Researcher: The target is a bacterial ABM domain-containing protein: MLNIDTKQLLVVNHFEITENSQASVEALFTASEARKSLKHAVLYKGLSDNRYVLLYEVADFAEWQAKLESAAYREFVQELTPYLASDFHQEIAGLVEAVRDRETLAPTTPFMQLRHIEVPLSGIEPYLDWRRRRIFEYVKKNDLVGSFLAFHSVVSTTPGVLFVVEFSHDPVEYRNSFLTPEYQVIIKEAGHDHIKGGLNTVEYQLAVAPLALQSSH

The starting nanobody, numbered sequentially rather than by an antibody scheme, is: QVQLVESGGGLVQPGGSLRLSCAASGFTFSIRVMAWFRQAPGKEREGVSWLNNIGGSTTYVDSVKDRFTISRHNANNTVYLQMNMLKPEDTAIYYCAADDNDEIPLFDFFYKYWGQGTQVTVSS

The predicted pose of the binder on its target:
């Protein structure tokens, strides 16, 4: 059964920036009041392109609404706008399961992978069973995987599987750990039996780390 | 949006060589992997080789290993397939494919952008 945790939500903003704007965007976020107010807010950038991802956590939809309405958030988006080559896309996902767990929903490691998968809801139960026996067992054996969290979208135009994967090794070494005959068979099974329309996987590197959290006063 | 154009196909004798080219144009900054596929008459399309833009490992189907070499020239967004010691069983339409995924297998179902193909015929 697809059980989505709605009491800890991951918010993901996807955007692309104009040429030569990386330093300006990273400085803007580093100095922003939004970074201070958004829980575990972290900025990642594509390995070889102008894609960016902002990730942060909210406890529920009421908190998310309050953040969207805040001066801090609105000013950040307004100041970011001249650098955007895309819309400021948003998705919200809830945790379904952790294959290799971590302390926070938002990533903190030098590298992160987002994988979006379209699975027809009519086939979701067989997919969840298959991924636990196949994909997730492979992941558990791969020591280069730092963390692996499986989410499902709560707010999107379509239901969606989202994997957030953290690693610290060189991206080439990480990529090579999935060039095995076993993994290739698993991925072909996914394409034949379970997923619709394809697989979207993008790897990112840390651009602006989250602020260190201190114990409460 | 992204356009891929193959060239360099043709008729060659067994033991000969060809160099295929695939030039990408359009919205090319989103291309992260480029690959070669081939389809022989009456057979399913199969992956031949791929290369990503961050210098990852190359993969070759066993039947072409040590005979074919994939390479990329980033300045002009072009990928090449150098094919040496050609055999009649290499006869196929060769397709260039590309995608914006960073981790994608050599399985045609997952590739978003495709060229129209170039014919390679190995015959005496």
């Amino acid at each position: 059964m697809l059980n989505i945790d709605t009491k800890q939500l991951l918010v993901v903003n996807h955007f692309e920036i104009t040429e030569n704007s990386q330093a300006s965007v990273e400085a803007l976020f580093t100095a922003s009041e939004a970074r201070k107010s958004l829980k575990h807010a972290v900025l990642y950038k594509g390995l070889s392109d102008n894609r960016y991802v902002l990730l942060y956590e909210v406890a529920d939809f009421a908190e998310w609404q309050a953040k969207l309405e805040s001066a801090a958030y609105r000013e950040f988006v307004q100041e970011l706008t001249p650098y955007l080559a895309s819309d400021f896309h948003q998705e919200i996902a809830g945790l379904v399961e952790a294959v290799r767990d971590r302390e926070t929903l938002a990533p903190t490691t030098p590298f992160m992978q987002l994988r979006h998968i379209e699975v027809p809801l009519s086939g979701i139960e067989p997919y969840l069973d298959w991924r636990r026996r196949r994909i997730f067992e492979y992941v558990k054996k791969n020591d280069l995987v730092g963390s692996f969290l499986a989410f499902h979208s709560v707010v999107s135009t379509t239901p969606g599987v989202l994997f957030v994967v953290e690693f610290s090794h060189d991206p080439v070494e990480y990529r090579n750990s999935f060039l095995t005959p076993e993994y290739q068979v698993i991925i072909k099974e996914a394409g034949h039996d379970h997923i619709k329309g394809g697989l979207n996987t993008v790897e990112y590197q840390l651009a602006v780390a989250p602020l260190a959290l201190q114990s409460s006063h | 949006q992204v356009q891929l154009v193959e060239s360099g196909g043709g008729l060659v004798q067994p033991g000969g060589s060809l160099r295929l080219s695939c030039a990408a144009s359009g919205f090319t900054f989103s291309i992260r992997v480029m690959a070669w596929f081939r389809q022989a008459p009456g057979k399913e399309r199969e992956g031949v080789s791929w290369l990503n833009n961050i210098g990852g490992s190359t993969t070759y189907v066993d039947s072409v290993k040590d005979r074919f070499t994939i390479s990329r020239h980033n300045a002009n967004n072009t990928v090449y397939l150098q094919m040496n010691m050609l055999k009649p069983e290499d006869t196929a339409i060769y397709y260039c494919a590309a995608d914006d995924n960073d981790e994608i297998p050599l399985f045609d179902f997952f590739y978003k952008y495709w060229g129209q193909g170039t014919q390679v015929t190995v015959s005496s």

Modeller: Everything said here about structures and binding comes from computational prediction, not measurement.

Researcher: What does G55R in the binder's CDR2 do?

Modeller: It is predicted to be damaging. G55 only grazes the target's V172, and with arginine the complex cannot be placed reliably. A long, charged side chain may not fit where glycine sits.

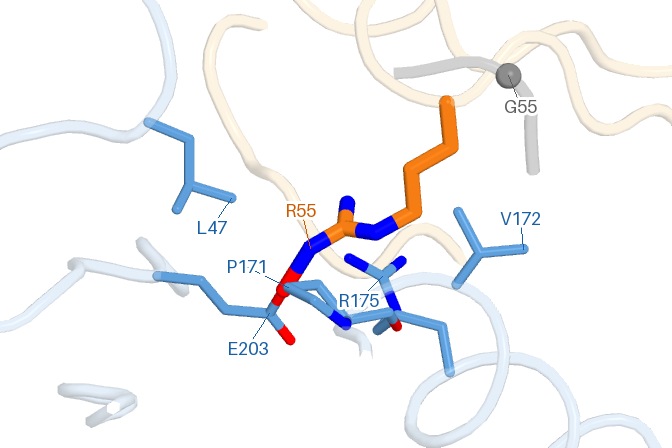
G55R near target L47, V172 and R175, with the old side chain gray, the new one orange and target residues blue. Dashes in these pictures mark polar contacts in a single prediction; the text goes by what most predictions agree on, which may be fewer bonds.

Researcher: And D100N, in CDR3?

Modeller: It is predicted to be tolerated, with no gain, so the parent sequence stays. D100 brushes the target's R51, T201 and V202, while asparagine keeps no consistent contact. The charge seems dispensable here.

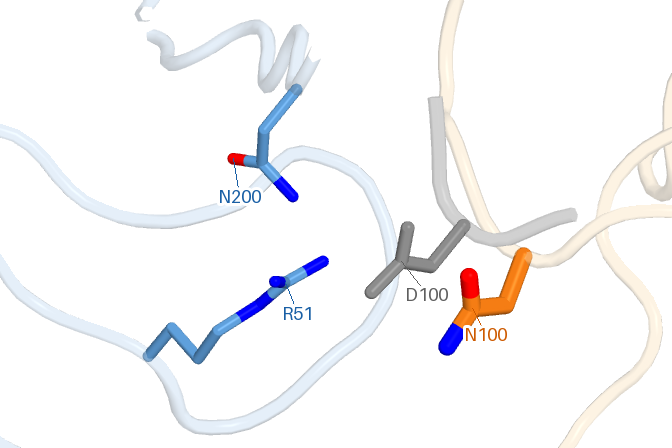
D100N with target R51 and N200.

Researcher: What about D102Q in the same loop?

Modeller: The predicted effect is negative. D102 pairs backbone to backbone with the target's T201, hydrogen-bonds to R175 and the E203 backbone, and rests against V202 and E203. Glutamine removes a like charge near E203, yet leaves the binding mode uncertain, suggesting that aspartate's fit matters more than that repulsion.

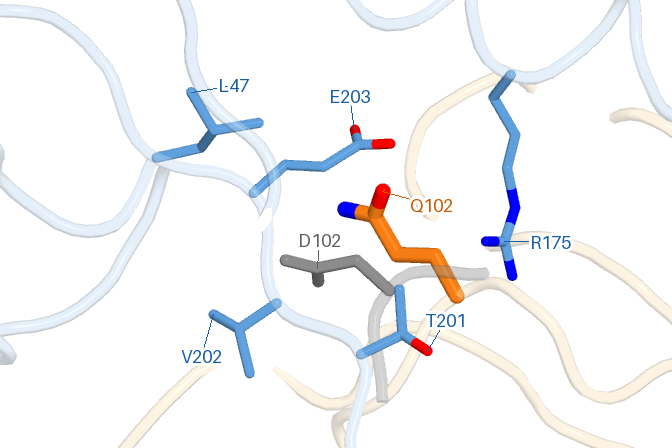
D102Q with target R175, T201, V202 and E203.

Researcher: Next door, N101G?

Modeller: It underperforms in silico. N101 hydrogen-bonds to the backbone of the target's L199 and T201 and lies against N200 and T201. Glycine gives no dependable complex, plausibly because it removes that side chain and loosens the loop.

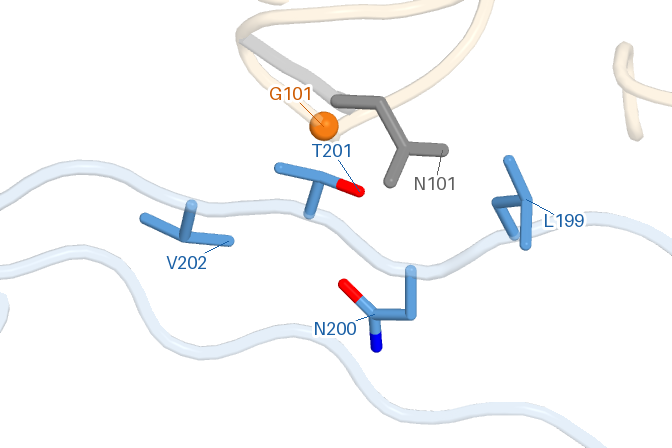
N101G with target L199, N200 and T201.

Researcher: And N101T?

Modeller: The predicted effect is neutral, and it is not carried forward. Threonine keeps the packing and the bond to the target's T201 backbone, though the L199 bond goes, as does one from binder E103 to target Q113. A small polar residue apparently suffices.

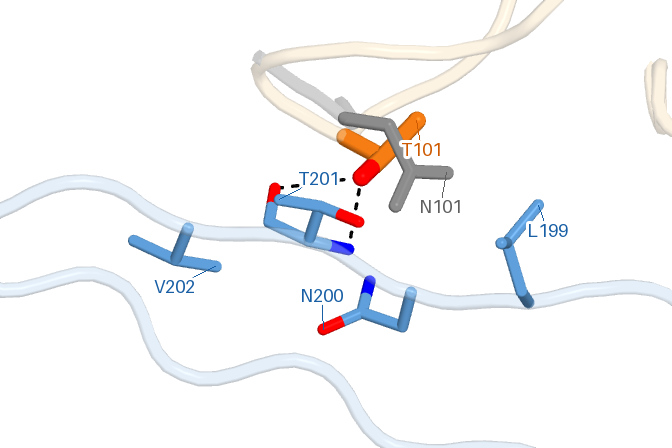
N101T with target L199, N200 and T201.

Researcher: Back in CDR2, how does I54L fare?

Modeller: It is predicted to be tolerated, but no better. Isoleucine skims the target's L47, S48 and V172, whereas leucine settles against L47 and S48. Binder N52 also meets target R175, and binder L106 gains a backbone bond to target Q184. These additions bring no net benefit, so I54 stays.

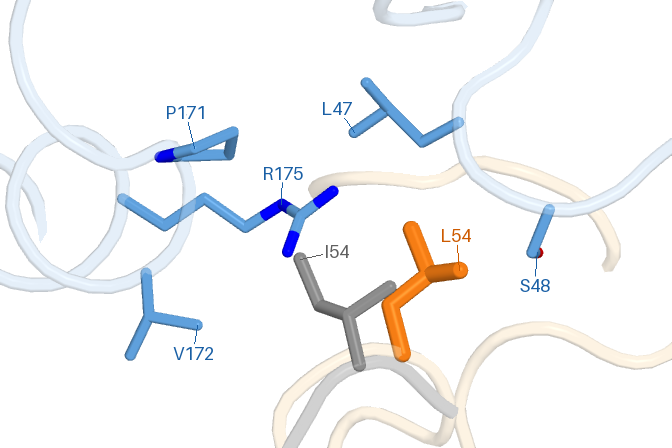
I54L with target L47, S48 and V172.

Researcher: The next step combines S30R in CDR1 with L106F in CDR3.

Modeller: The pair outperforms in silico and becomes the parent sequence. S30 has no lasting contact, while arginine reaches the target's E16 to form a salt bridge. Position 106 only brushes target Q184 either way, though binder F107 now leans on Q184. The charge pairing is a plausible contributor, but neither substitution is assessed alone.

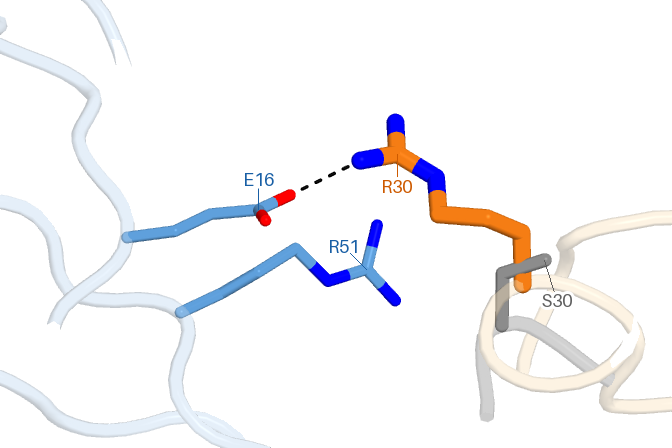
S30R with target E16 and R51.

Researcher: On that parent, what does F107D do in CDR3?

Modeller: It is expected to reduce affinity sharply. F107 lies against Q184, I187 and K188 on a target helix, and aspartate leaves no credible arrangement. Despite the nearby lysine, this surface seems to need a broad nonpolar side chain more than an opposite charge.

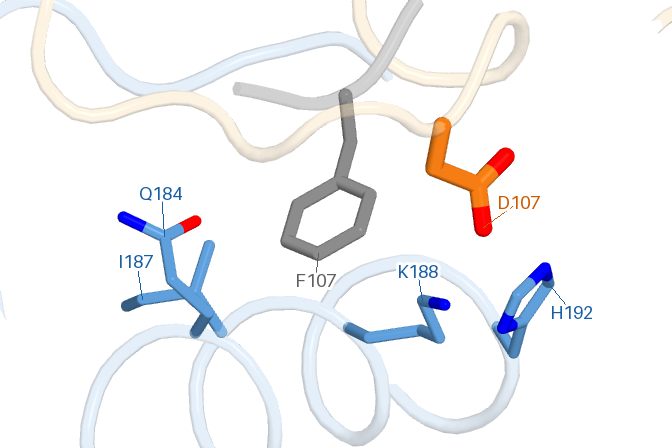
F107D with target Q184, I187 and K188.

Researcher: And D102N?

Modeller: It is predicted to be severely damaging. Aspartate's bonds to the target's R175, T201 and E203 give way to an unresolved binding mode. Asparagine is almost the same size, so the carboxylate itself may matter, perhaps because it accepts hydrogen bonds at both oxygens.

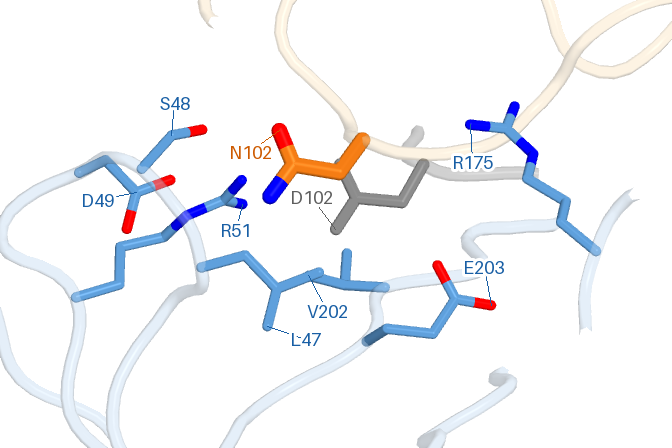
D102N with target R175, V202 and E203.

Researcher: What happens with P105Y, also in CDR3?

Modeller: The predicted effect is strongly positive, making this the new parent sequence. Proline contacts only the target's I187. Tyrosine covers I187 and L199 and hydrogen-bonds to R115 and T201, so its ring and hydroxyl appear to suit a partly greasy, partly polar site. Binder I104 and F106 gain backbone bonds to target Q184, and binder I54 gains one to target R175, although binder F107 leaves I187.

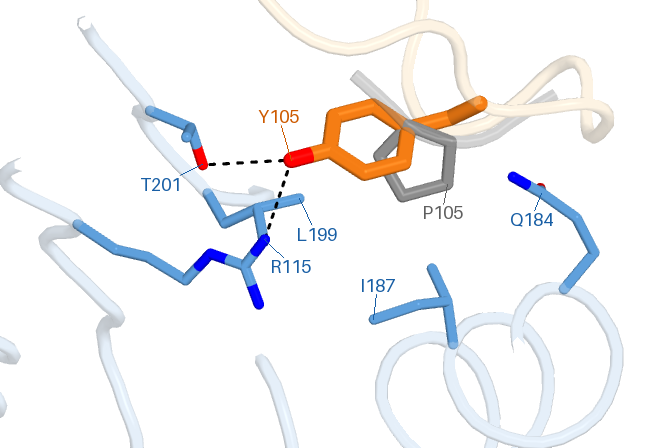
P105Y with target R115, I187, L199 and T201.

Researcher: How about D102G together with F110W, both in CDR3?

Modeller: The combination underperforms badly in silico. Glycine keeps the backbone pairing with the target's T201 but loses the contacts with V202 and E203. Tryptophan retains phenylalanine's contacts with target I187 and L199 and adds G191 and G198. The earlier steps make losing D102 the likelier cause, though tryptophan's own effect is unknown.

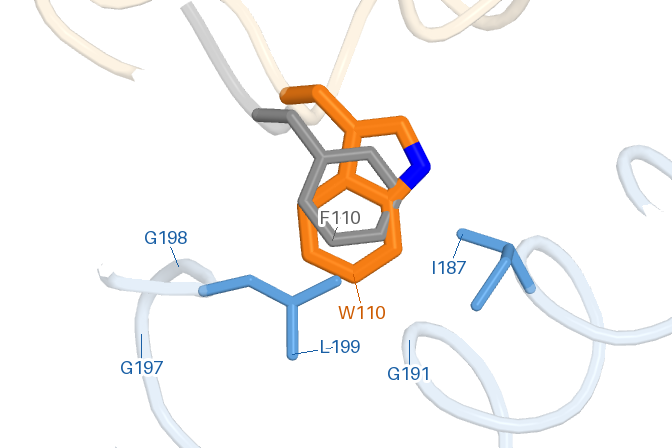
F110W with target I187, G191, G198 and L199.

Researcher: And I54V with D100N?

Modeller: Together they are expected to reduce affinity. Valine keeps isoleucine's contact with the target's L47 and its backbone bond to R175, and now also rests on R175. Position 100 stays marginal, near target N200 and T201, with asparagine also skimming V202. Binder R30 regains its salt bridge to target E16, and binder D102 its backbone bond to R175. The contacts do not explain the decline, and D100N was neutral only in an earlier parent, so neither substitution can be singled out.

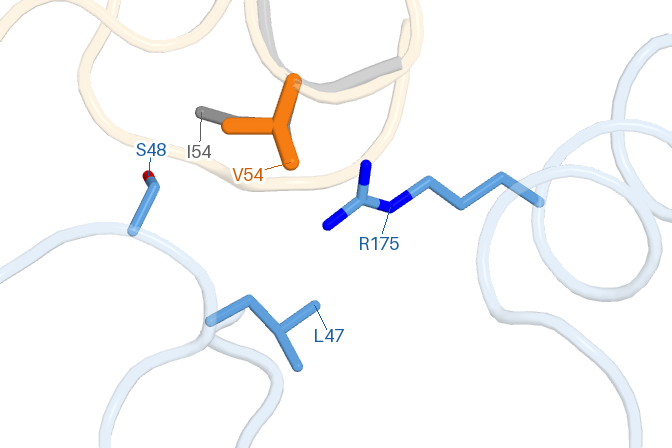
I54V with target L47, S48 and R175.

Researcher: What of N101F with F110T?

Modeller: The predicted effect is strongly negative. N101 bonds to the target's L199 and T201 backbone and F110 covers I187 and L199, but the variant has no trustworthy placement. Phenylalanine cannot make asparagine's side-chain hydrogen bonds, and threonine offers much less nonpolar surface than phenylalanine. Either or both could be responsible.

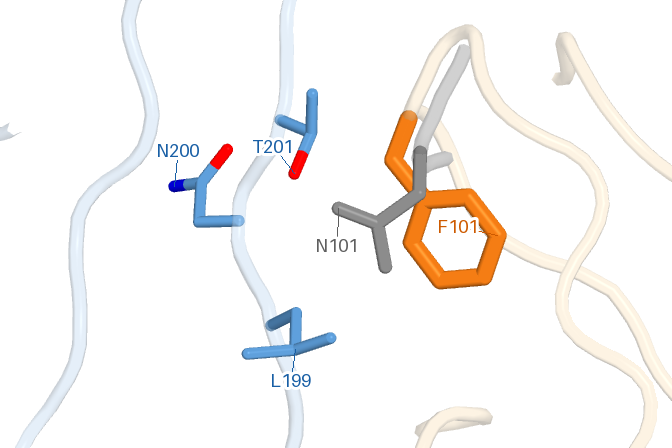
N101F with target L199, N200 and T201.

Researcher: And D102L alone?

Modeller: It is expected to weaken affinity greatly. Aspartate fits along the target's T201, V202 and E203, whereas leucine yields no convincing complex. Leucine has a similar branched shape without the polar tip, again pointing to the carboxylate.

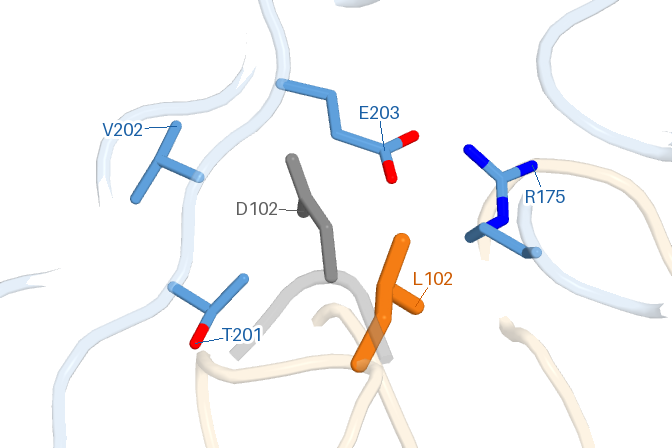
D102L laid onto the earlier design's pose, with target R175, T201, V202 and E203.

Researcher: How does F109M do in CDR3?

Modeller: It is predicted to be advantageous and joins the parent sequence. Phenylalanine lies against the target's K188, G191 and H192. Methionine touches only G191, while binder F110 now reaches K188. A flexible side chain may let the neighbouring ring settle better, though that is an inference.

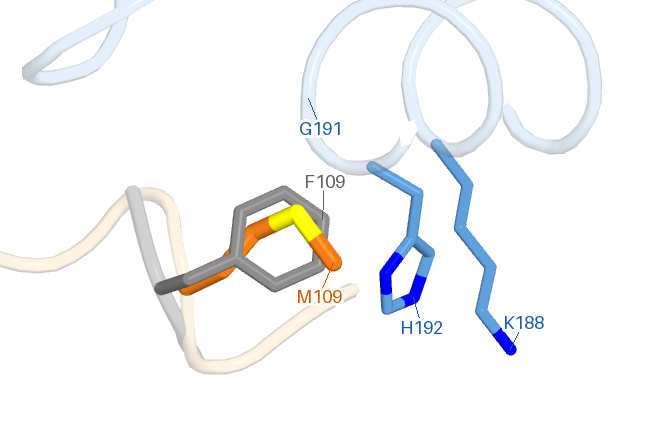
F109M with target K188, G191 and H192.

Researcher: And S57T in CDR2 with D100G in CDR3?

Modeller: This pair is predicted to be very damaging. S57 hydrogen-bonds to the target's N176 and D100 just grazes T201, but after both substitutions the binder's position is uncertain. Threonine's methyl might crowd that bond, or glycine might slacken CDR3; the two cannot be separated.

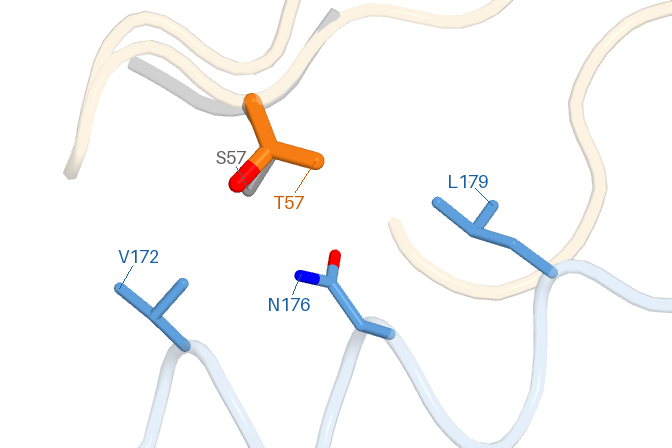
S57T laid onto the earlier design's pose, with target V172, N176 and L179.

Researcher: Which design comes out best overall?

Modeller: The one carrying S30R, P105Y, L106F and F109M, which far outperforms the start in silico and has a confidently predicted interface: QVQLVESGGGLVQPGGSLRLSCAASGFTFRIRVMAWFRQAPGKEREGVSWLNNIGGSTTYVDSVKDRFTISRHNANNTVYLQMNMLKPEDTAIYYCAADDNDEIYFFDMFYKYWGQGTQVTVSS

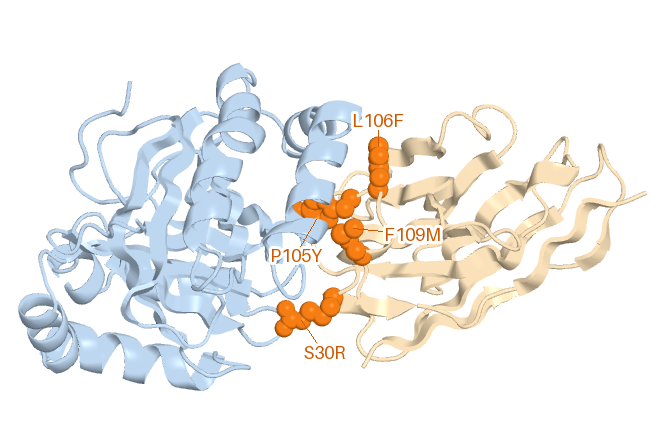
The whole final complex, with the target pale blue, the binder pale orange and side chains that differ from the start as orange spheres.

Researcher: So what does this target want from a binder?

Modeller: The predictions favor a CDR3 that grips the target's L199 to E203 stretch with hydrogen bonds and covers its Q184 to G191 helix with nonpolar side chains. In the binder, that means aspartate at 102, a small polar residue such as asparagine or threonine at 101, and tyrosine at 105, bridging target R115, T201, I187 and L199. They also favor keeping phenylalanine at 107 and 110, with methionine rather than phenylalanine at 109.

Around these, binder E103 pairs with target R115 and Q113, binder R32 with target D49, binder I54 with target L47 and R175, and binder S57 with target N176. R30 and F106 are favored only as a pair, and the R30 salt bridge is not a steady feature of the final model.

The predictions argue against replacing D102, even with asparagine, and against arginine at 55, glycine at 101 or aspartate at 107. Extra contacts alone do not reliably improve predicted binding.